# Substitutions in an antibody Fv against a MarR family protein

The target, a MarR family protein: MVPSGSITADGLSFSALASRRILENKLPEETAQARLKQIGMMNVLHYMVNAGRELTVATIVAETGLTRTGVNEVILPLVQKGLVIERLSTNTMGRGKARVFTVSSALLPSPSDR

The starting Fv, with its heavy (HC) and light (LC) chains each numbered sequentially: VH: EVQLQESGPSLVKPSQTLSLTCSVTGDSITNGYSSWIRKFPGNKLEYMGYINYEGDTNYHPSLKSRISITRDTSKNQYYLQLNSVTTEDTATYYCARILFYYWGQGTSVTVSS VL: DIVLTQSPATLSVTPGDSVSLSCRASQSDDGIPHWYQQKSHESPRLLIKYPSELISGIPSRFSGSGSGTDFTLSINSVETEDFGMYFCQQLQFGMSTFGGGTKLEIK

Backbone model:
């Protein structure tokens, strides 16, 4: 595992940058409580990625204890905000295959900052 | 404020290609999903498909052989192309974004000889 | 594929009546159900987002309920401006399925 101390190109930690992006990008009819859940979810996702875990609805359910619908309710706004990327098979959406997510590279350390 | 506006022809002949544009202001199409929906003369809505933030597309299975959704991120526009139209494609066409919170006004398209 | 069945297809009522519109999914999925109103010559308008959150500006006579595969939109004391089409939707990351709609019309 790479030690923490990850600072983005902006000089912010993942948590601080994700929080700023979520709080400053309010979607229509979005509550403050929903934004706090989004911040919490981003930190869980970051932890899971650093632990080498694949991000799917099932693995996020296992990690958080939320229902599948509850996970989707939090993830949908994050996808709309560009903080989470959904990867889909080009031929199989909706066939019961797990969707795979990644965290936006904008929230991660630049590869050139070594 | 986010606004979506459909544009394109109101009349298309059978067997031709229907081409529509959705112009978006107040939000970048490089985030989230950009969708097309149509409403038939019987008040039935049909979800047609999307193009996402990475340019990936997904289409309603009944349209997959005829539909294409594309985008131009520099113009903040996305497009619908529907090939080989028939009178059954007569509908009002909508674009929608931001978890279907924002819709365009719709554009009525008639497919007729 | 998920099919959303709305019932009844048409509901004829007198202003002041209270009504319930049904939406049933053919199977449980991870989708987020929403409800839309569409009046003549207008675009669909979001009324209720999952599970029962009323959108700002929508009158309190509208409410949503349900879980799993069965969802209901209720209108207490229908007013003349409420007549039109009502659609349920299951939203899943941009992909979506709409129900067939319920037409609410004056008796």

None of these binders was made or assayed, so every structure and outcome is a prediction.

1. HC p.Tyr50Thr + HC p.Glu54Arg + LC p.Asp30Gly + LC p.Ser56Glu scored far below the starting design, which remained the reference (the best design so far). LC Asp30 in CDR-L1 had formed a salt bridge with target Arg68, which glycine cannot do. LC Ser56 had hydrogen-bonded to target Glu29, where another glutamate might be repelled. In CDR-H2, HC Glu54 had rested against target Ile85 and HC Tyr50 had grazed target Leu88. The candidate could not be placed reliably, and no single substitution could be blamed.

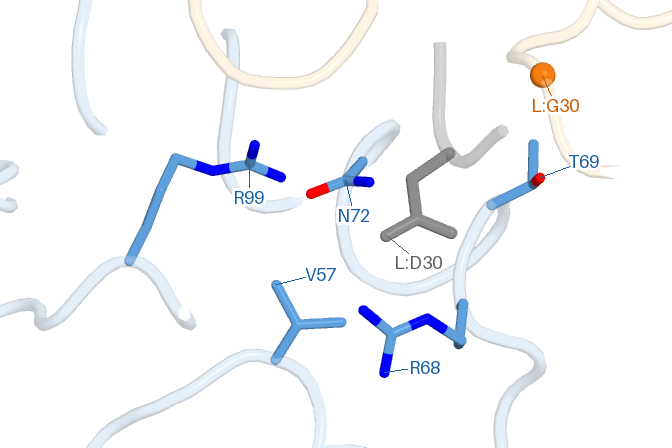
LC p.Asp30Gly overlaid on the reference pose, with the old residue gray, the new one orange, and target residues including Arg68 and Asn72 blue. The close-ups each come from a single predicted structure, whose polar contacts are dashed; a bond that most other predictions lack is treated as absent in the text.

2. HC p.Tyr33Trp + HC p.Asn58Trp + HC p.Ile98Glu + LC p.Phe93Tyr was predicted to impair binding severely. LC Phe93 in CDR-L3 had sat among target Ile75, Leu76, Val79 and Phe101, and HC Ile98 in CDR-H3 against target Pro28. Adding a hydroxyl or a charge to such nonpolar contacts may have been costly. HC Tyr33 had hydrogen-bonded to target Glu86, while HC Asn58 had no regular partner. No dependable pose emerged to check these ideas.

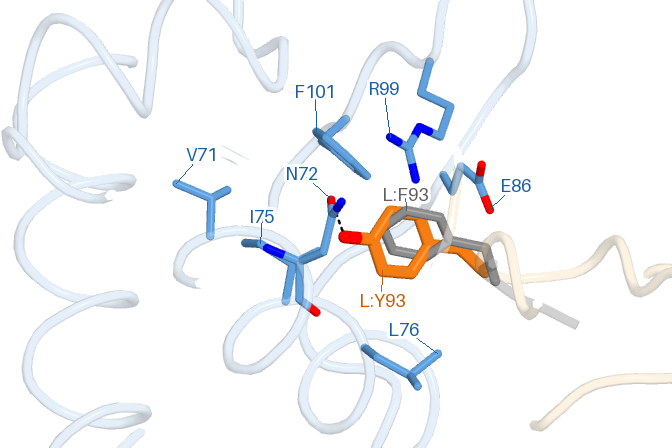
LC p.Phe93Tyr among target Asn72, Ile75, Leu76, Arg99 and Phe101.

3. With HC p.Leu99Val, predicted affinity decreased sharply. This CDR-H3 leucine had lain against target Leu76, and with valine the binding mode became uncertain. Valine is also hydrophobic, but it is shorter and branches nearer the backbone, so reach and shape probably mattered here.

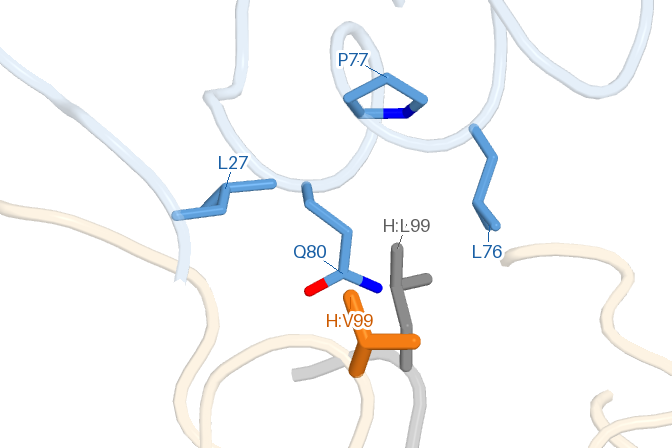
HC p.Leu99Val with target Leu27, Leu76, Pro77 and Gln80.

4. Predicted binding was reduced by HC p.Asp27Gly + HC p.Asn31Leu + HC p.Gly32Ala + LC p.Ser56Gly. The CDR-H1 positions made at most glancing contact around target Gln80, before and after. LC Gly56 kept the backbone hydrogen bond to target Glu29 but lacked the one from serine's hydroxyl, and HC Tyr33 lost its bond to target Glu86. Either loss could have contributed.

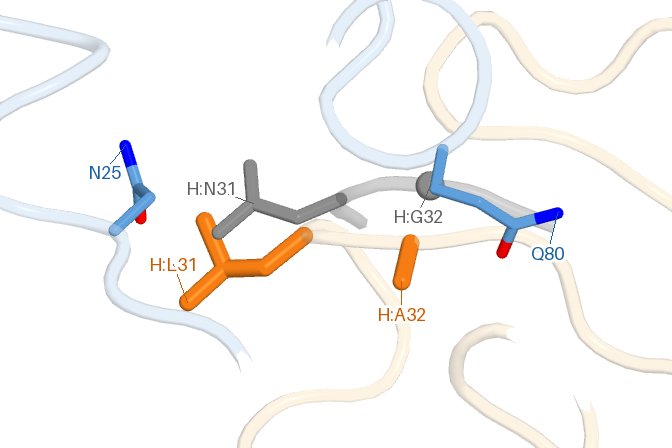
HC p.Asn31Leu + HC p.Gly32Ala near target Asn25 and Gln80, with the reference overlaid on the new pose.

5. LC p.Ile32Ser was predicted to improve binding, and this candidate became the reference. The CDR-L1 isoleucine had leaned on target Asn72, Glu73 and Leu76, whereas serine made no lasting contact. Hydrogen bonds appeared elsewhere: HC Tyr50 to target Arg99, HC Asn52 to target Glu86, and the LC Asp29 backbone to target Thr69. The benefit therefore seemed indirect, perhaps from the loops settling differently against the target.

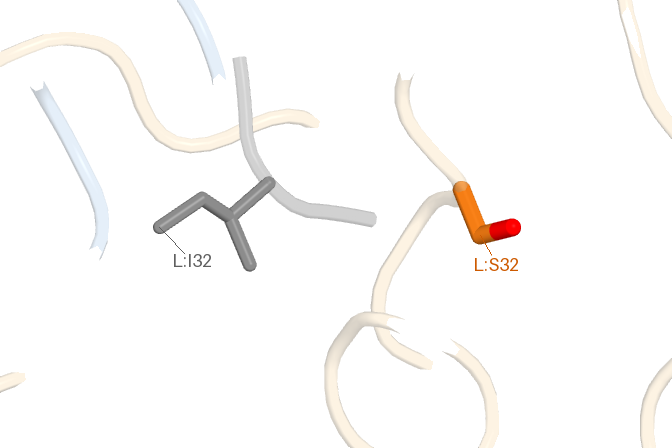
LC p.Ile32Ser, with the earlier binder overlaid on the new pose and no target residue close enough to draw.

6. LC p.Gly31Asn scored far below the new reference. The CDR-L1 glycine had only brushed target Thr69, and asparagine gained a hydrogen bond to target Asn72. However, the Fv shifted. HC Leu99 engaged target Gln80, but HC Gly32 lost its backbone bond with target Val79, and HC Tyr33 left target Leu76. A local gain apparently came at the expense of the other chain's fit.

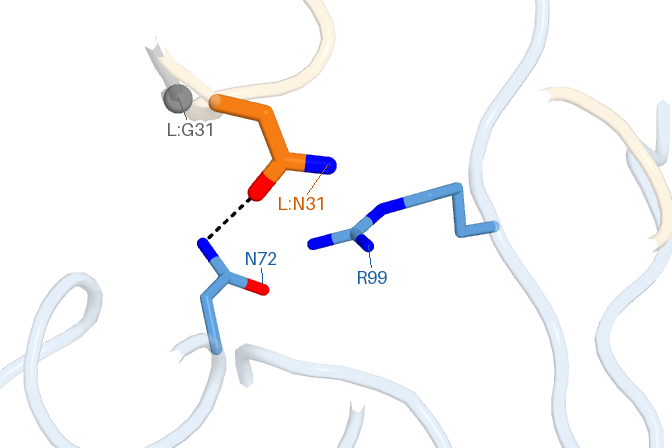
LC p.Gly31Asn beside target Asn72 and Arg99, with the reference overlaid on the new pose.

7. HC p.Asn52His greatly reduced predicted binding. In CDR-H2, asparagine had hydrogen-bonded to both the backbone and the side chain of target Glu86, a strand residue. Histidine kept only the backbone bond, and HC Tyr50 lost its contacts with target Leu88 and Arg99. The bulkier ring probably could not reproduce the amide's geometry.

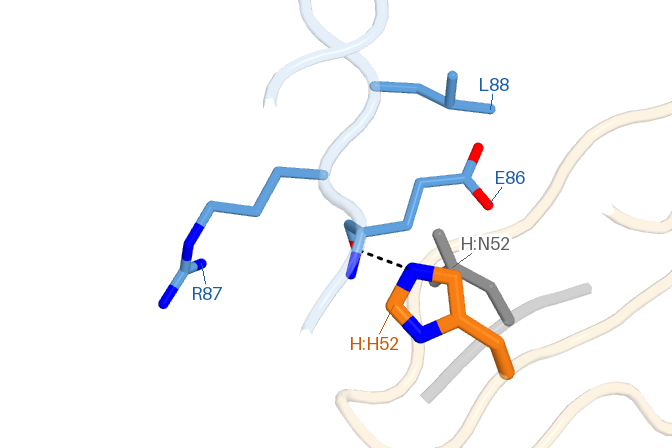
HC p.Asn52His with target Glu86, Arg87 and Leu88.

8. Predicted affinity decreased steeply with HC p.Asp56Tyr. This CDR-H2 aspartate had touched target Leu88 and hydrogen-bonded to its backbone. Tyrosine lay against target Arg87 instead, and HC Tyr50 again let go of target Leu88 and Arg99. Aromatic contact seemed a poor exchange for a short polar link to the strand.

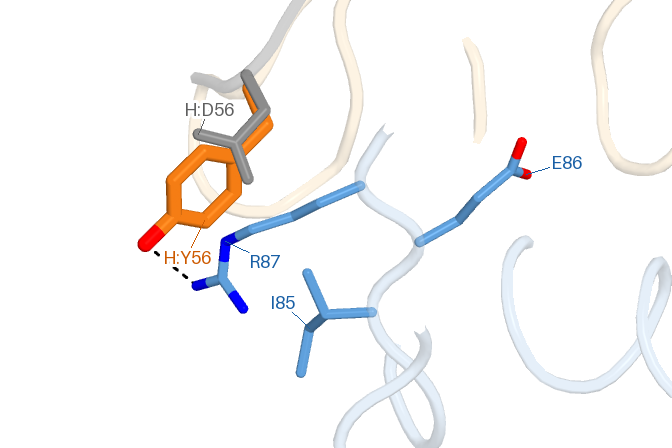
HC p.Asp56Tyr near target Ile85, Glu86 and Arg87, with the reference overlaid on the new pose.

9. HC p.Asn58His + HC p.Arg97Lys + LC p.Asp29Asn + LC p.Phe93Ile was predicted to impair binding greatly. LC Phe93 had filled a site lined by target Val57, Val71, Ile75 and Phe101, among others. In a shifted pose, isoleucine met target Val79 and Glu86 instead. LC Asn29 lacked the backbone bond to target Thr69, HC His58 only skimmed target Leu88, and HC Lys97 lost a faint contact with target Gln80. Vacating the phenylalanine's site was a plausible cause, though it was not isolated.

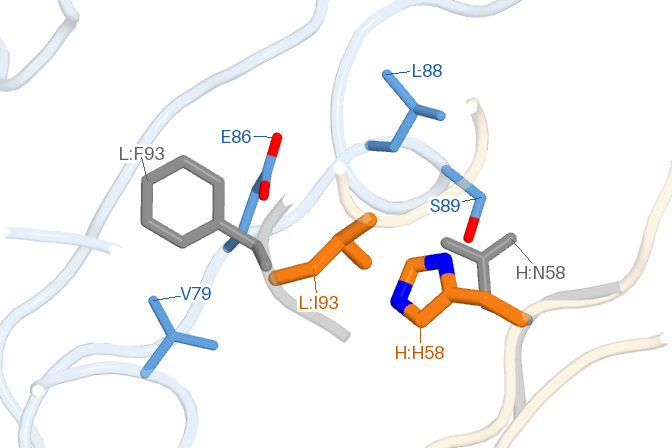
LC p.Phe93Ile + HC p.Asn58His with target Val79, Glu86 and Leu88, the reference overlaid on the new pose.

10. HC p.Tyr53Pro + HC p.Tyr101Met + LC p.Gly31Asn + LC p.Phe93Met scored far below the reference and gave no trustworthy complex. It removed the aromatic rings of HC Tyr53 from target Ile85, HC Tyr101 from target Pro28 and Glu29, and LC Phe93 from its largely hydrophobic site. It also included the substitution that had been damaging alone in candidate 6, so the cost of losing the rings could not be separated out.

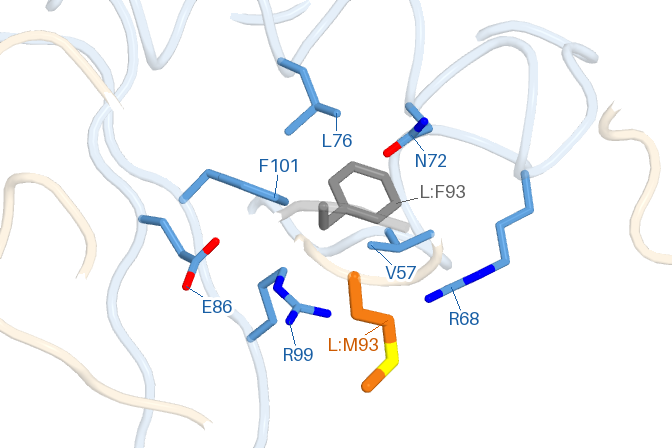
LC p.Phe93Met overlaid on the reference pose, among target Val57, Asn72, Leu76 and Phe101.

11. With HC p.Glu54Asp + HC p.Tyr101His + LC p.Tyr50Met + LC p.Ser56Thr, predicted binding was greatly reduced. HC Glu54 had lain along target Ile85 and Arg87, LC Tyr50 in CDR-L2 had met target Glu73, and HC Tyr101 and LC Ser56 had both engaged target Glu29. Even conservative exchanges alter reach and branching, but the candidate's placement was too uncertain to show which mattered.

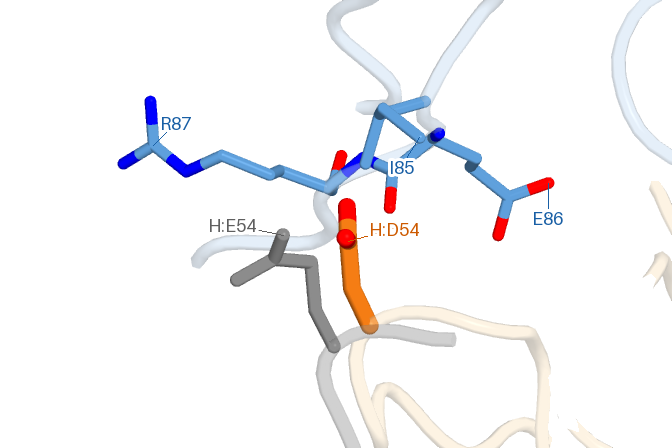
HC p.Glu54Asp overlaid on the reference pose, beside target Ile85, Glu86 and Arg87.

12. HC p.Tyr33Leu + HC p.Tyr102Ile + LC p.Asp29Tyr + LC p.Tyr50His brought a large decrease in predicted affinity. HC Tyr33 in CDR-H1 had covered target Leu76 and Val79 and hydrogen-bonded to target Glu86. HC Tyr102 had touched target Pro28, while LC Asp29 and LC Tyr50 had met the target helix at Thr69 and Glu73. Disturbing several patches together may explain why no convincing pose was found.

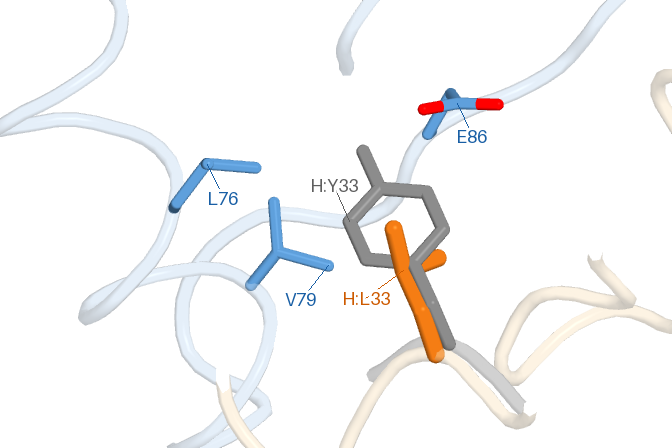
HC p.Tyr33Leu overlaid on the reference pose, with target Leu76, Val79 and Glu86.

13. With HC p.Asn31Ser + HC p.Tyr33Leu + LC p.Ser32Leu + LC p.Gln92Tyr, predicted affinity increased, and all were carried forward as the new reference. The pose shifted. LC Leu32 lay across target Asn72, Glu73 and Leu76, supplying nonpolar surface that serine lacked. HC Leu33 gave up target Leu76 and Glu86, kept target Val79, and hydrogen-bonded through its backbone to target Gln80. The LC Tyr92 backbone bonded to target Arg99, whereas glutamine had only grazed target Arg68 and Asn72. HC Ser31 lacked asparagine's contact with target Gly82.  Elsewhere, HC Lys64 reached target Thr90 and HC Leu99 reached target Gln80, while HC Tyr50 left target Leu88 and Arg99. The credit belonged to the combination: HC p.Tyr33Leu had also appeared in candidate 12, with different companions and the opposite outcome.

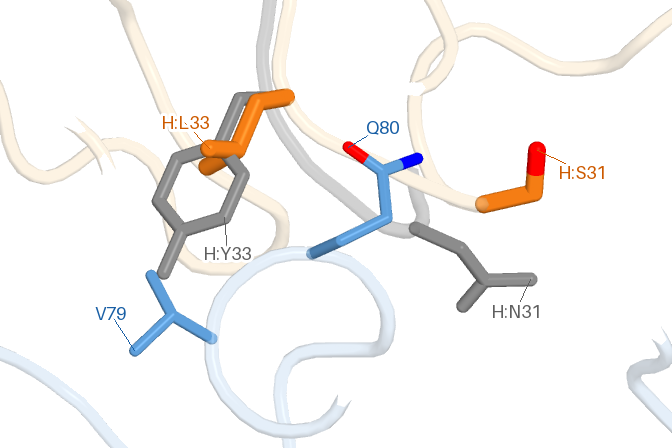
HC p.Tyr33Leu + HC p.Asn31Ser near target Val79 and Gln80, with the earlier binder overlaid on the new pose.

14. HC p.Asp56Asn + LC p.Asp30Glu + LC p.Tyr50Phe + LC p.Leu91Met scored far below this reference. Neutral HC Asn56 lost the salt bridge to target Arg87, and the longer LC Glu30 paired with target Arg99 instead of Arg68. LC Phe50 kept target Glu73 but lost Thr69, and LC Met91 kept target Leu76 but lost the backbone bond to target Asn72. Together these suggested that the polar contacts depended on exact charge and length.

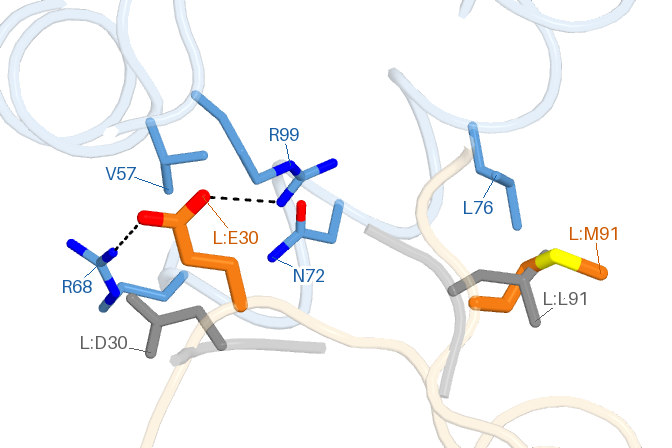
LC p.Asp30Glu + LC p.Leu91Met with target Arg68, Asn72, Leu76 and Arg99, the reference overlaid on the new pose.

15. HC p.Ser31Gly left predicted binding essentially unchanged, and the reference kept its serine. Both residues made only faint contact near target Gln80 and Lys81, so this CDR-H1 side chain probably contributed little. A new contact between HC His60 and target Met93 brought no clear benefit.

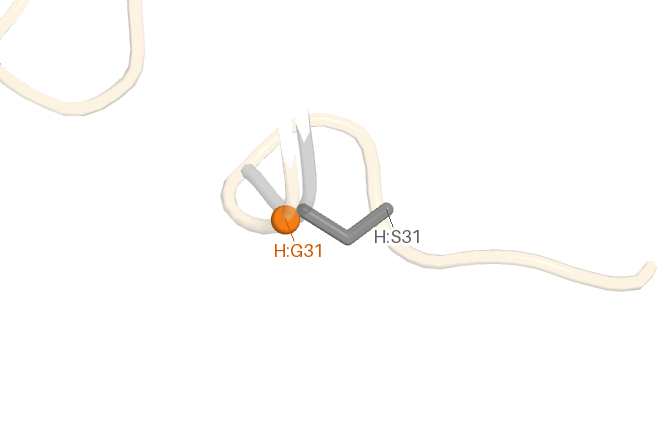
HC p.Ser31Gly, with no target residue near enough to draw.

16. HC p.Tyr101Met was predicted to impair binding severely. Methionine still touched target Pro28 from CDR-H3, but HC Lys64 left target Thr90 and LC Gly94 lost its backbone bond to target Glu86. The local contacts did not explain so large an effect. Aromatic rings stack well on proline, and a flexible chain may have held the Fv less steadily.

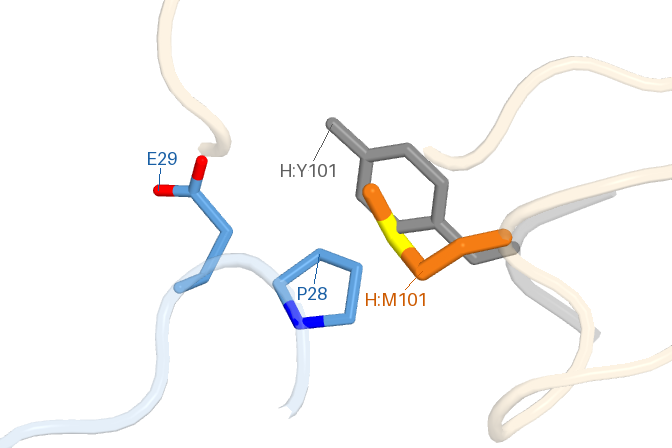
HC p.Tyr101Met beside target Pro28 and Glu29.

17. Predicted binding was reduced by HC p.Ile98Gly. Isoleucine had pressed against target Pro28, whereas glycine only skimmed that region. HC Tyr50 also parted from target Glu86, and HC Asn58 from target Leu88. Removing the side chain probably cost nonpolar contact and loosened CDR-H3.

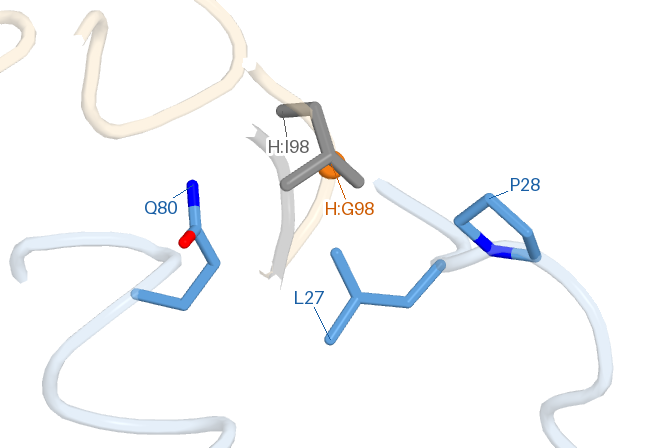
HC p.Ile98Gly with target Leu27, Pro28 and Gln80.

18. HC p.Gly32Asn scored far below the reference. Asparagine made firmer contact with target Gln80 than glycine had, and its CDR-H1 neighbours gained backbone bonds to target Asn25 and Gln80. In CDR-H2, however, HC Tyr50 lost target Glu86 and HC Glu54 lost target Ile85. Making room for the side chain may have drawn that loop off the target strand.

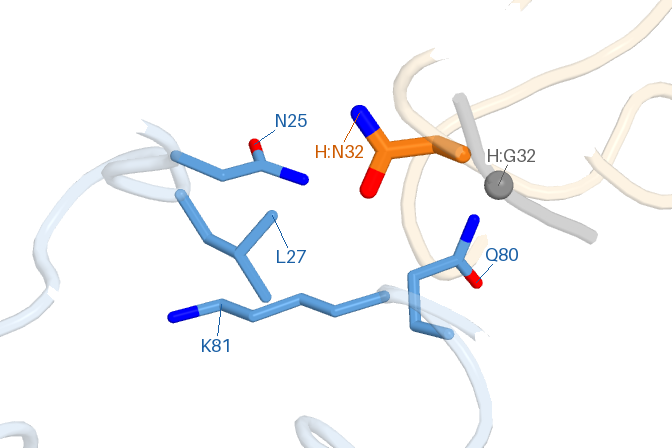
HC p.Gly32Asn among target Asn25, Leu27, Gln80 and Lys81.

Candidate 13 was the best design overall, with predicted binding far above that of the start. Its net substitutions were HC p.Asn31Ser + HC p.Tyr33Leu + LC p.Ile32Leu + LC p.Gln92Tyr, and its interface was modelled with confidence.

Its sequence: VH: EVQLQESGPSLVKPSQTLSLTCSVTGDSITSGLSSWIRKFPGNKLEYMGYINYEGDTNYHPSLKSRISITRDTSKNQYYLQLNSVTTEDTATYYCARILFYYWGQGTSVTVSS VL: DIVLTQSPATLSVTPGDSVSLSCRASQSDDGLPHWYQQKSHESPRLLIKYPSELISGIPSRFSGSGSGTDFTLSINSVETEDFGMYFCQQLYFGMSTFGGGTKLEIK

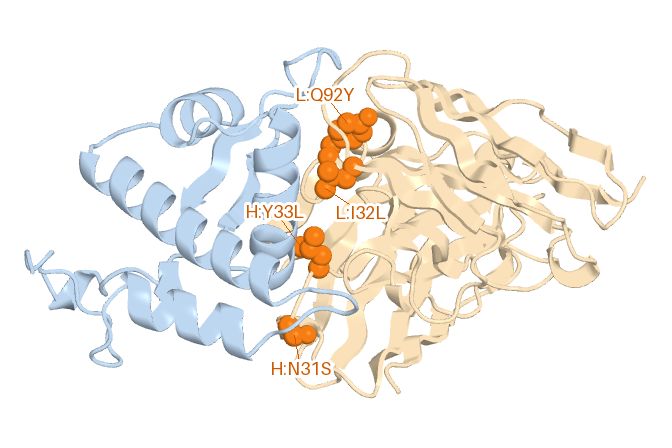
The final complex, with the target pale blue, the binder pale orange, and side chains that differ from the start as orange spheres.

The predictions favored a binder that covered the target's helical face with well-fitted nonpolar side chains. LC Phe93 sat among target Val57, Val71, Ile75 and Phe101, while HC Leu99, LC Leu91 and LC Leu32 gathered around target Leu76, and HC Leu33 met target Val79 and Gln80. LC position 32 allowed more than one solution, since serine had also outscored isoleucine. On the target loop, the predictions favored HC Ile98 and the ring of HC Tyr101 against Pro28, with the LC Ser56 hydroxyl bonded to Glu29.

Around these patches, they favored short polar residues: LC Asp30 opposite target Arg68, HC Asp56 opposite target Arg87 and, in the earlier pose, HC Asn52 at target Glu86. Support for LC Phe93, LC Asp30 and LC Ser56 was less direct, because they were only ever replaced in combinations. The changes to avoid, by these predictions, were shrinking the hydrophobic CDR-H3 residues, putting rings at HC 52 or HC 56, and replacing LC Gly31 or HC Gly32 with asparagine, which added local contacts while disrupting others across the interface.